Mutations in a nanobody against a heavy-metal-associated domain

The target was a heavy-metal-associated domain-containing protein from a Chloroflexota bacterium.

Target sequence: MATEITLEVPAVHCDSCVKTITRTLQALPTVVIADADPLTKLVRLEFEESAVSIGDIREALDEVGFSAED

Starting nanobody, numbered sequentially along its chain: QVQLVESGGGSVQAGGSLRLSCAASGYISDFMAVGWFRQAPGKEREGVAALDLVFDTPYYADSVKGRFTVSLDNAKNTVYLQMNSLKPEDTALYYCAAASSYKRDKLRVENYDYWGQGTQVTVSA

Modelled complex:
């Protein structure tokens, strides 16, 4: 049902970066952040593919300056 | 390095109230979450109450819902745990903890990186 992925976001380096990413992504339909770590720069999240695509998630990150790597 | 220091513990009779405080050397608002944990003798440390600092949402263990309230006073840089209607089973060493990463489960011990030394709460029948 829910899809879980882990994205690497190299520009993350602080608490405010993690807060921005978490707020940005959880504003998308069905998206829940499971883990976001400023040290590892990894963001693990869950979402329903029927409601939001990985492309939508990556675009949201691009818009706030925290592009995810492939 | 952030240091956390708990205070406000003590002995009370069942039905009583206590308020715990947690002061930090760094800004508490810079963390992703702050929480209260407890450990009774011979038992594992367990989550009691926590505050998600991204969405300002409180979380409580089922055993304390309706009796305990977690809050943050940004001006005093202090986290509080108001404990009402205390029961003997609430007797434990209470710890303040803070998380530098965002984790969904706010009451899981493994998700917290900074810990205080604890303050004892004893509730007599």
């Amino acid at each position: 049902m829910a899809t879980e992925i882990t994205l690497e976001v190299p520009a993350v380096h602080c608490d405010s970066c993690v807060k921005t990413i978490t707020r940005t992504l959880q504003a998308l339909p069905t998206v829940v952040i499971a883990d976001a770590d400023p040290l590892t720069k990894l963001v693990r999240l869950e979402f329903e593919e029927s409601a939001v695509s990985i492309g939508d998630i990556r675009e949201a990150l691009d818009e706030v300056g925290f592009s995810a790597e492939d | 390095q952030v240091q956390l220091v708990e205070s406000g513990g003590g002995s009370v009779q069942a039905g009583g109230s206590l308020r715990l405080s947690c002061a930090a050397s760094g800004y508490i608002s810079d963390f992703m979450a702050v929480g209260w944990f407890r450990q009774a003798p011979g038992k594992e440390r367990e989550g009691v109450a926590a505050l998600d600092l991204v969405f300002d949402t409180p979380y409580y263990a089922d055993s304390v819902k309706g009796r305990f309230t977690v809050s943050l006073d940004n001006a005093k840089n202090t986290v509080y745990l108001q404990m009402n209607s205390l029961k003997p089973e609430d007797t434990a060493l209470y710890y303040c903890a803070a998380a530098s990463s965002y984790k969904r489960d706010k009451l899981r011990v493994e998700n917290y990186d900074y810990w205080g030394q604890g303050t004892q709460v004893t509730v007599s029948a």

All structures and binding outcomes described here were predicted by computation, and none was measured.

1. Honestly, the K103H mutant looked like an improvement on the starting design in the prediction. In the binder's CDR3, K103 had rested against D35, on a target strand, and formed a salt bridge with it. Histidine made a hydrogen bond to D35 instead, and binder S101 gained one to target D37. A compact ring may suit this site because it can reach the carboxylate without having to immobilize a long, flexible chain. K103H was carried forward as the running best.

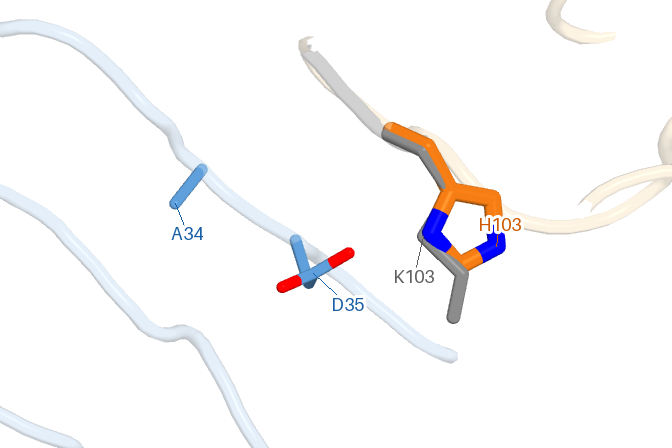
K103H beside target A34 and D35, with the old side chain in gray, the new one in orange and the target's residues in blue. In every panel, a dashed line is a polar contact in that particular model; the description keeps to bonds found in a majority of the models.

2. Once the V54A variant was considered, binding to the target was expected to decrease sharply relative to the running best. V54, in the binder's CDR2, had nestled against K19, T22 and R23 on a target helix. Alanine kept the backbone hydrogen bond to R23 but gave up the packing. Lysine and arginine have long hydrocarbon stems, and a single methyl group was probably too small to cover them.

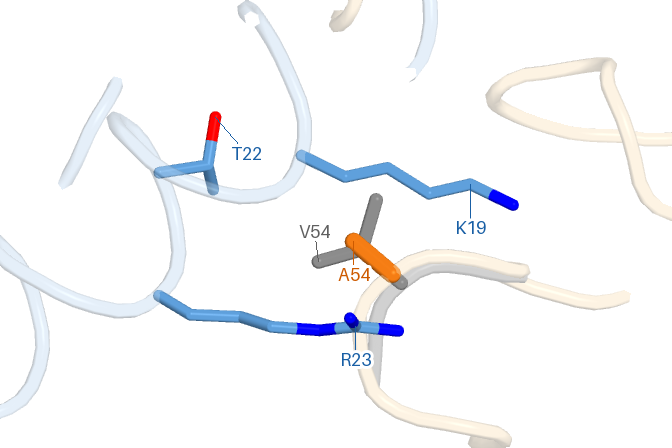
V54A with target K19, T22 and R23.

3. With H103R in place, predicted binding was weaker than for the running best. Arginine replaced histidine's hydrogen bond to target D35 with packing on that residue and salt bridges to D35 and D37. Despite the attractive charge pairing, histidine had now outperformed both long, basic side chains. Exposed salt bridges may repay little of the cost of shedding water and ordering a side chain.

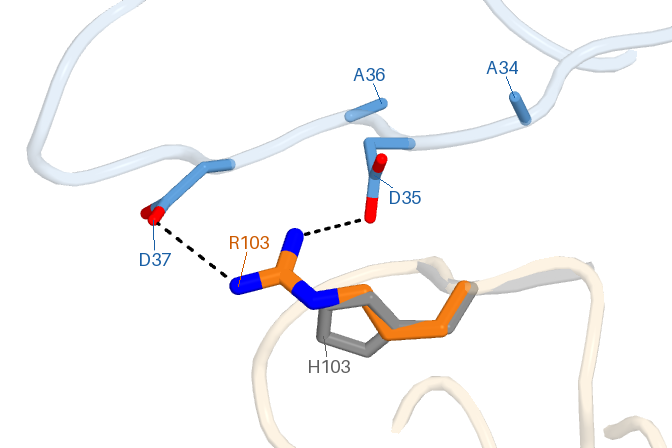
H103R alongside target A34, D35, A36 and D37.

4. Regarding the target, the V54D variant was predicted to be a far worse binder than the running best. No reliable bound arrangement emerged, so the new contacts could not be read. An acid might seem a natural partner for target K19 and R23, but valine had served there as a nonpolar packing group, a role that a short carboxylate probably could not fill.

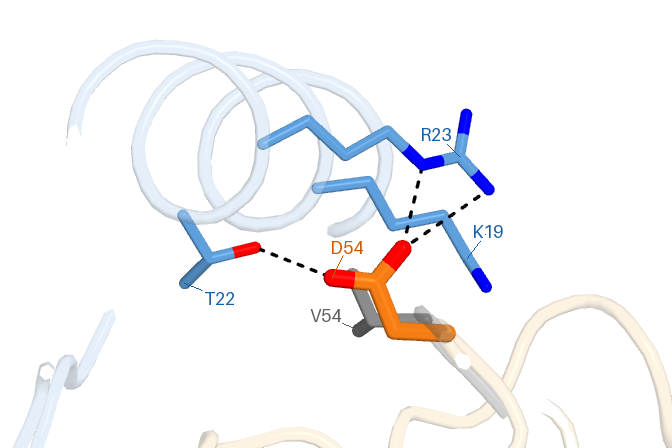
V54D near target K19, T22 and R23.

5. Honestly, the Y102I mutant looked like a large step backward in the model. In the binder's CDR3, Y102 had lain against T22 on the target helix and I33 on the strand, while its backbone hydrogen-bonded to that of A36. Isoleucine preserved the backbone bond and touched target V18, I33 and A36, but lost T22. The hydrogen bond from binder S101 to target D37 also disappeared. Hydrophobicity alone seemed insufficient where tyrosine's long, flat ring had spanned helix and strand.

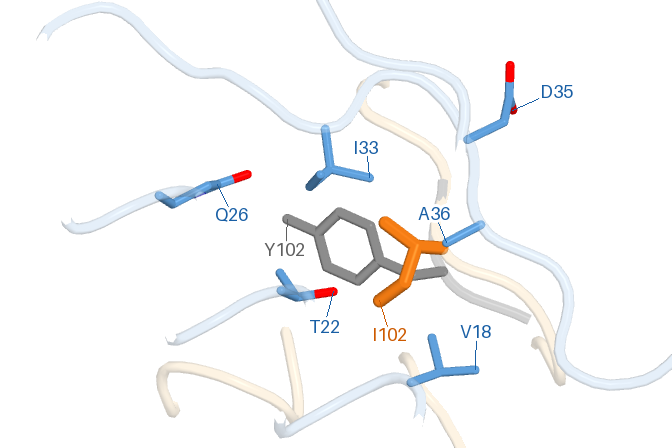
Y102I among target V18, T22, Q26, I33, D35 and A36.

6. Once the S101A variant was considered, binding was expected to increase relative to the running best. Serine at this CDR3 position had both touched and hydrogen-bonded to target D37. Alanine retained only the packing, while binder R104 picked up a contact with target V32. The hydroxyl was evidently dispensable, perhaps because its bond to D37 was worth no more than the bonds to water it replaced. S101A joined K103H in the running best.

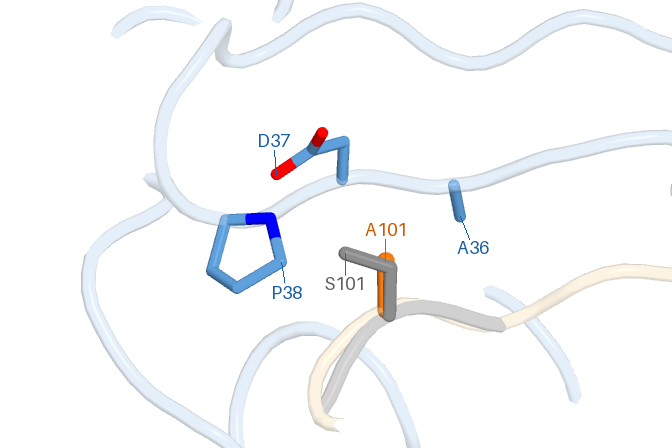
S101A next to target A36, D37 and P38.

7. With S29G in place, predicted binding was about the same as for the running best. This binder residue in CDR1 hydrogen-bonded to target K19 through its backbone, and glycine did likewise. A backbone contact can survive the complete removal of a side chain, which probably explains the tie. Serine was retained.

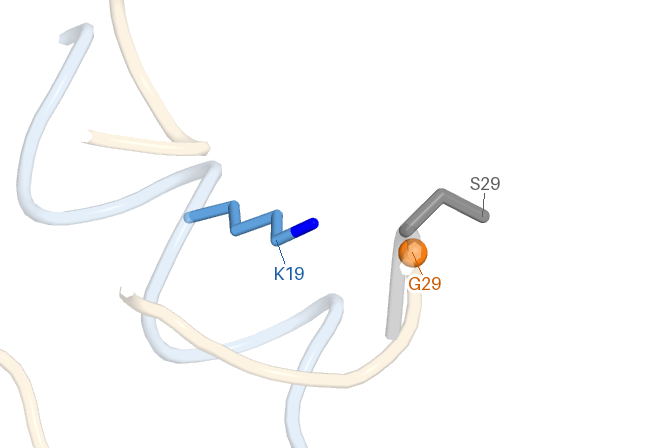
S29G with target K19.

8. Regarding the target, the F55V variant was a much worse binder than the running best in the prediction. F55, in the binder's CDR2, had covered T22, R23 and Q26 along the target helix, whereas valine only grazed Q26. A phenyl ring can lie across neighboring helical turns, and the shorter side chain apparently lacked that reach.

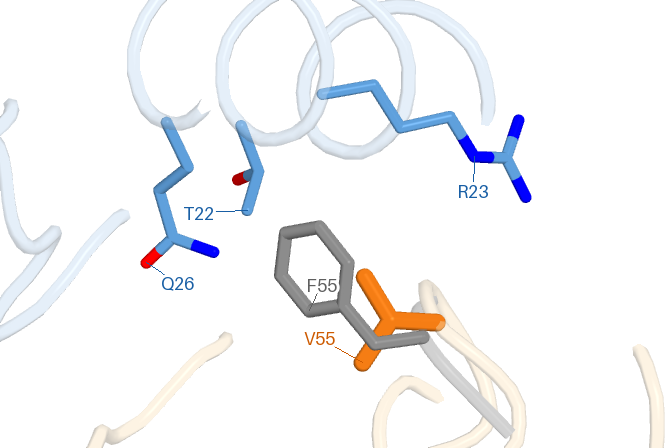
F55V facing target T22, R23 and Q26.

9. Honestly, the R104E mutant looked like a step backward in the calculation. R104, in the binder's CDR3, had formed a salt bridge with target E46. Glutamate kept the packing against target V32 and A34 and the backbone pairing with A34, but the salt bridge was gone. Losing that bridge, and bringing a like charge toward E46, was the likely cost.

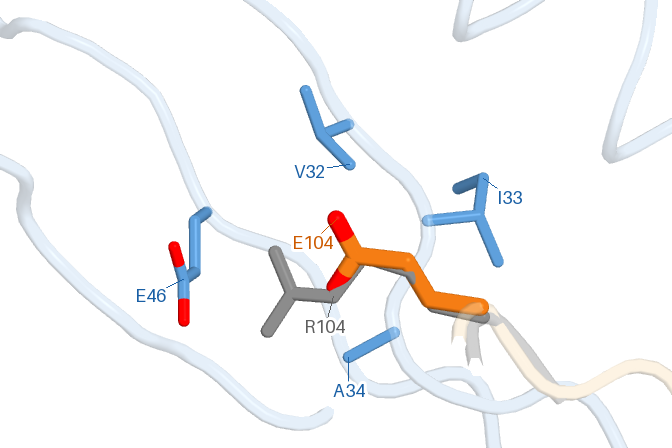
R104E with target V32, I33, A34 and E46.

10. Once the S29Q variant was considered, binding was expected to stay level with the running best. Glutamine maintained the backbone hydrogen bond to target K19 and added no contact of its own. Since both removing and lengthening the side chain were neutral, binder position 29 appeared to contribute through its main chain. Serine again stayed.

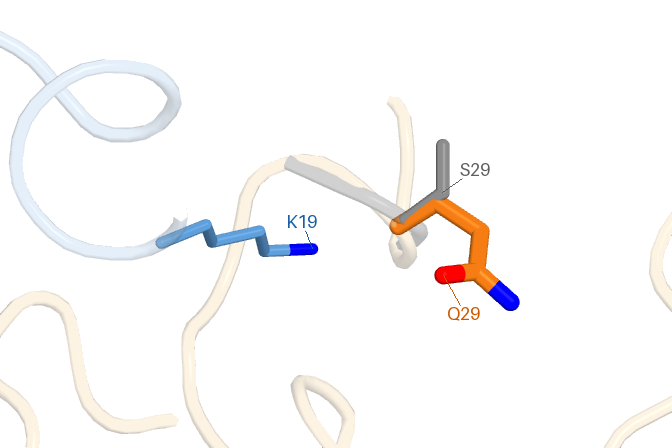
S29Q beside target K19.

11. With V54I in place, modelled binding was about the same as for the running best. In that design, binder V54 packed against target T22 and R23, with a backbone hydrogen bond to R23. Isoleucine extended the packing to K19 but lost the hydrogen bond, and binder R104 slipped away from target V32. The gains and losses may have cancelled, and valine was kept.

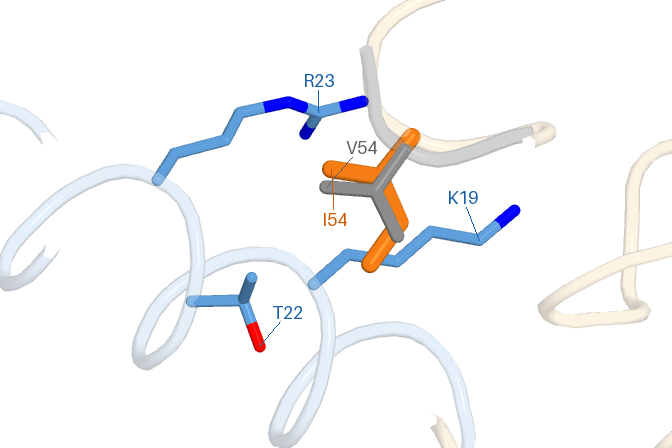
V54I against target K19, T22 and R23.

12. Regarding the target, the Y102S variant was predicted to be a far worse binder than the running best. The binder could no longer be placed with confidence. Serine has a hydroxyl, as tyrosine does, but nothing to substitute for the ring that had rested on target T22 and I33. This supported the inference that the ring's size and shape mattered.

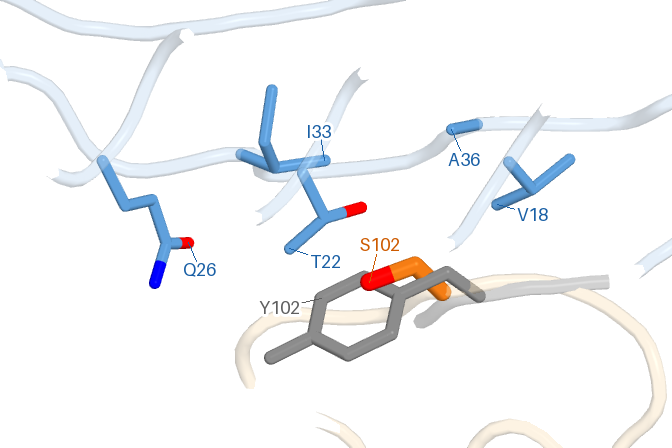
Y102S amid target V18, T22, Q26, I33 and A36.

13. Honestly, the double mutant with L53M and S100V looked like an improvement in the prediction. Binder position 53, in CDR2, only brushed target K19 and R23 both before and after the change. Position 100, in CDR3, likewise stayed in marginal contact with P38 on a target loop. These contacts did not explain the gain, and neither mutation was tested alone, so the credit belonged to the pair. Both entered the running best.

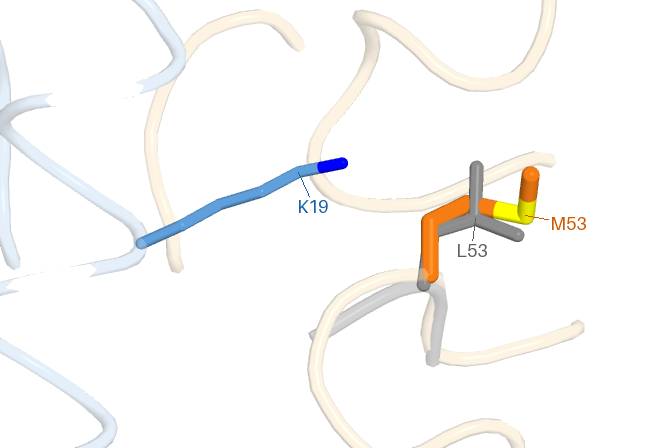
L53M near target K19.

14. Once the V54I variant was considered again, now alongside M53 and V100, binding was expected to stay level with the running best. As before, isoleucine added target K19 to the packing on T22 and R23 while giving up the backbone hydrogen bond to R23. The repeated tie suggested that either branched, nonpolar side chain suited this site. Valine remained.

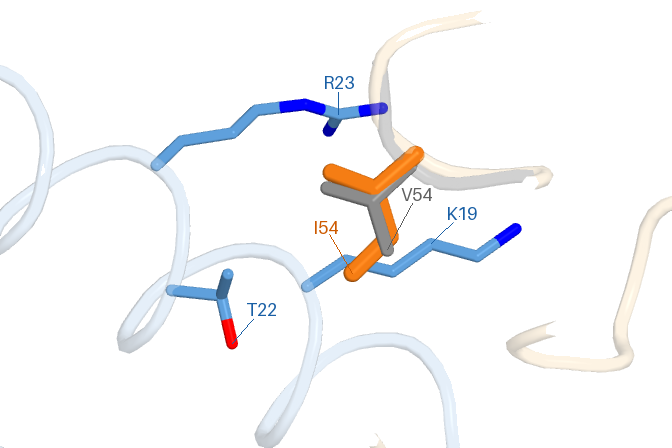
V54I in the updated binder, with target K19, T22 and R23.

15. With D30Y and V54W in place, predicted binding was much weaker than for the running best. D30, in the binder's CDR1, had lain against D15 on the target helix despite their like charges, and V54 had fitted against target T22 and R23. The variant gave no trustworthy model of the complex. Tryptophan may have crowded a site suited to valine or isoleucine, but the tyrosine could also have been responsible.

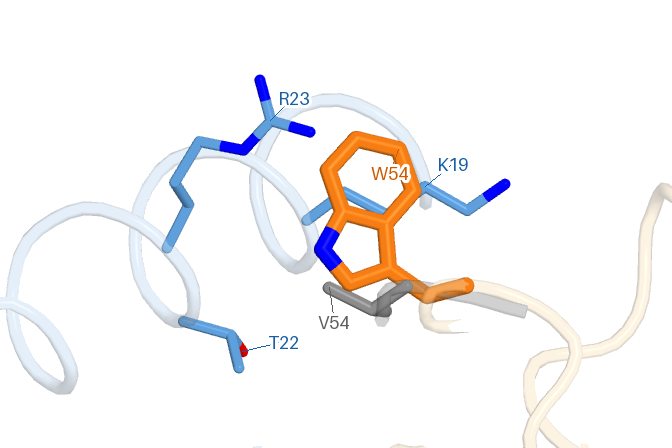
V54W with target K19, T22 and R23.

16. Regarding the target, the Y102V variant was computed to be a far worse binder than the running best. Valine touched target V18 and I33 and kept the backbone pairing with A36, but did not reach T22. Binder V54 also lost its backbone hydrogen bond to target R23. The parallel with isoleucine suggested that the pairing with A36 could not compensate for the missing ring.

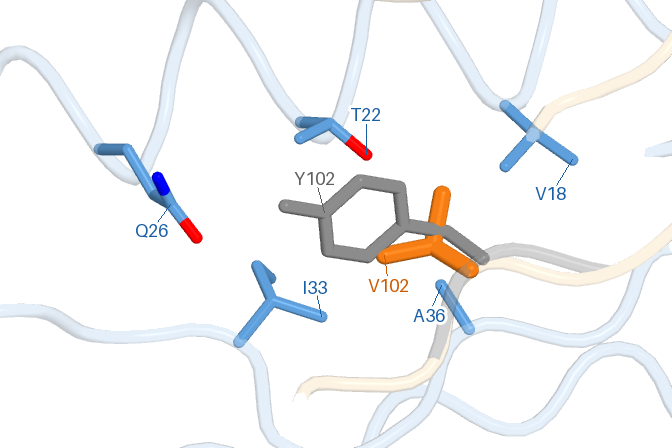
Y102V among target V18, T22, Q26, I33 and A36.

17. Honestly, the double mutant with D30H and R104L looked like a step backward in the model. Histidine still touched target D15, without the repulsion between acids. Leucine packed against target V32 and A34 and kept the backbone pairing with A34, while binder V100 settled against target P38. Removing arginine relieved its like-charge approach to target R44 but sacrificed the salt bridge with E46. That loss would fit the R104E result, although the effects of these two mutations could not be separated.

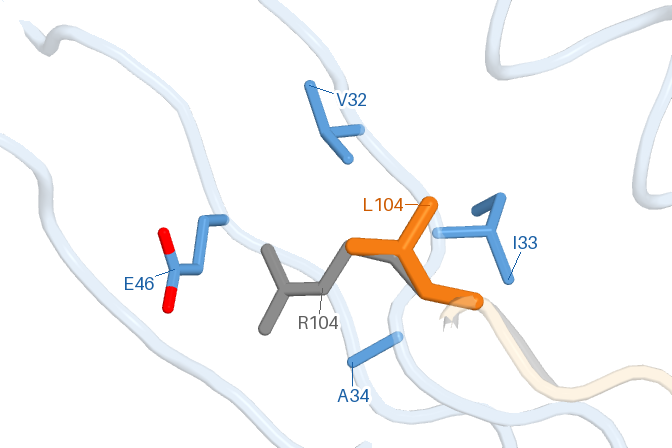
R104L beside target V32, I33, A34 and E46.

18. Once the F55W variant was considered, binding was expected to decrease relative to the running best. Tryptophan covered target T22, R23 and Q26 just as phenylalanine had, but neighboring binder V54 lost its packing against R23. The larger ring may have nudged CDR2 out of its fit. The penalty was milder than for valine, consistent with a preference for an aromatic ring of moderate size.

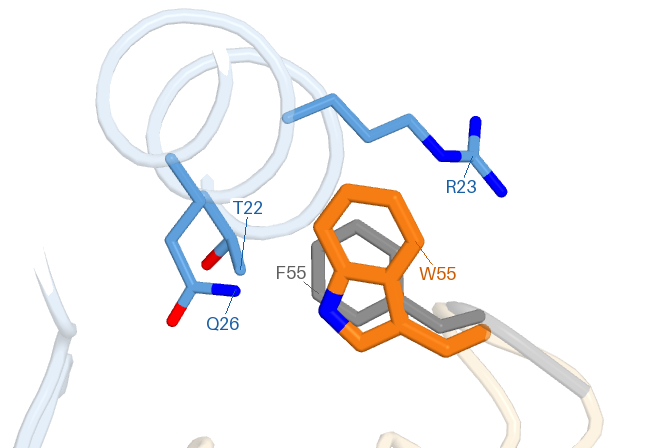
F55W facing target T22, R23 and Q26.

19. With D30W and Y102G in place, predicted binding was far weaker than for the running best. The variant put a bulky ring where the binder had met target D15 and removed the one that had spanned target T22 and I33. Its position on the target was too uncertain to yield contacts. Earlier substitutions made the loss of Y102 a plausible cause, but a contribution from D30W could not be excluded.

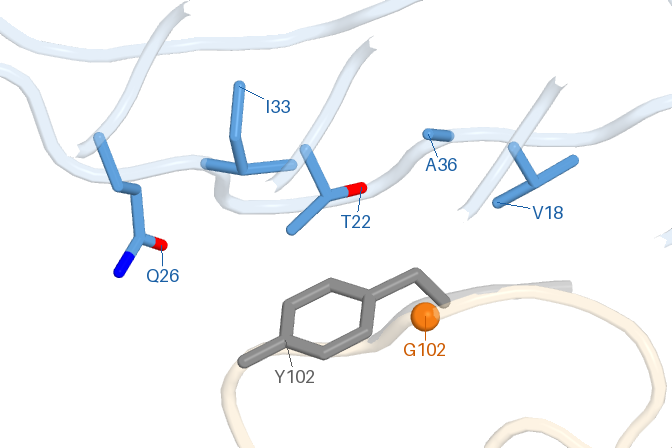
Y102G with target V18, T22, Q26, I33 and A36, shown with the variant laid onto the earlier design's pose.

The overall best design came from variant 13 and carried L53M, S100V, S101A and K103H. It was predicted to bind far better than the starting nanobody, with a confidently modelled interface.

Final sequence: QVQLVESGGGSVQAGGSLRLSCAASGYISDFMAVGWFRQAPGKEREGVAALDMVFDTPYYADSVKGRFTVSLDNAKNTVYLQMNSLKPEDTALYYCAAAVAYHRDKLRVENYDYWGQGTQVTVSA

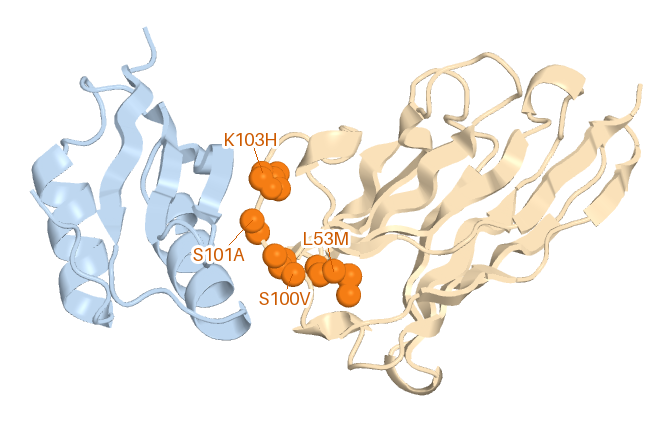
The whole final complex, with the target in pale blue, the binder in pale orange and the side chains that differ from the start as orange spheres.

Taken together, the predictions favored well-fitted packing on the target's helix and backbone pairing with its strand. Binder positions 54, 55 and 102 were the most sensitive. Position 54 called for valine or isoleucine against target T22 and R23, and position 55 for phenylalanine across T22, R23 and Q26. Position 102 called for tyrosine spanning target T22 and I33, though no other aromatic residue was tried there.

Along the strand, the predictions favored binder A101 against target D37, H103 against D35, and R104 pairing with the backbone of A34 and forming a salt bridge with E46. Binder M53 and V100 were favored as a pair. In CDR1, position 29 tolerated smaller and larger side chains, while M32 packed on target D15, V18 and K19 but was never varied. Binder D30 was changed only in combination, so the value of relieving its repulsion with target D15 remained unknown.

The predictions argued against alanine or aspartate at binder position 54, valine or tryptophan at 55, small or branched replacements at 102, long basic side chains at 103 and an acid at 104. A salt bridge or hydrogen bond was not automatically a gain on this surface, and preserving the fit of the main packing residues mattered most.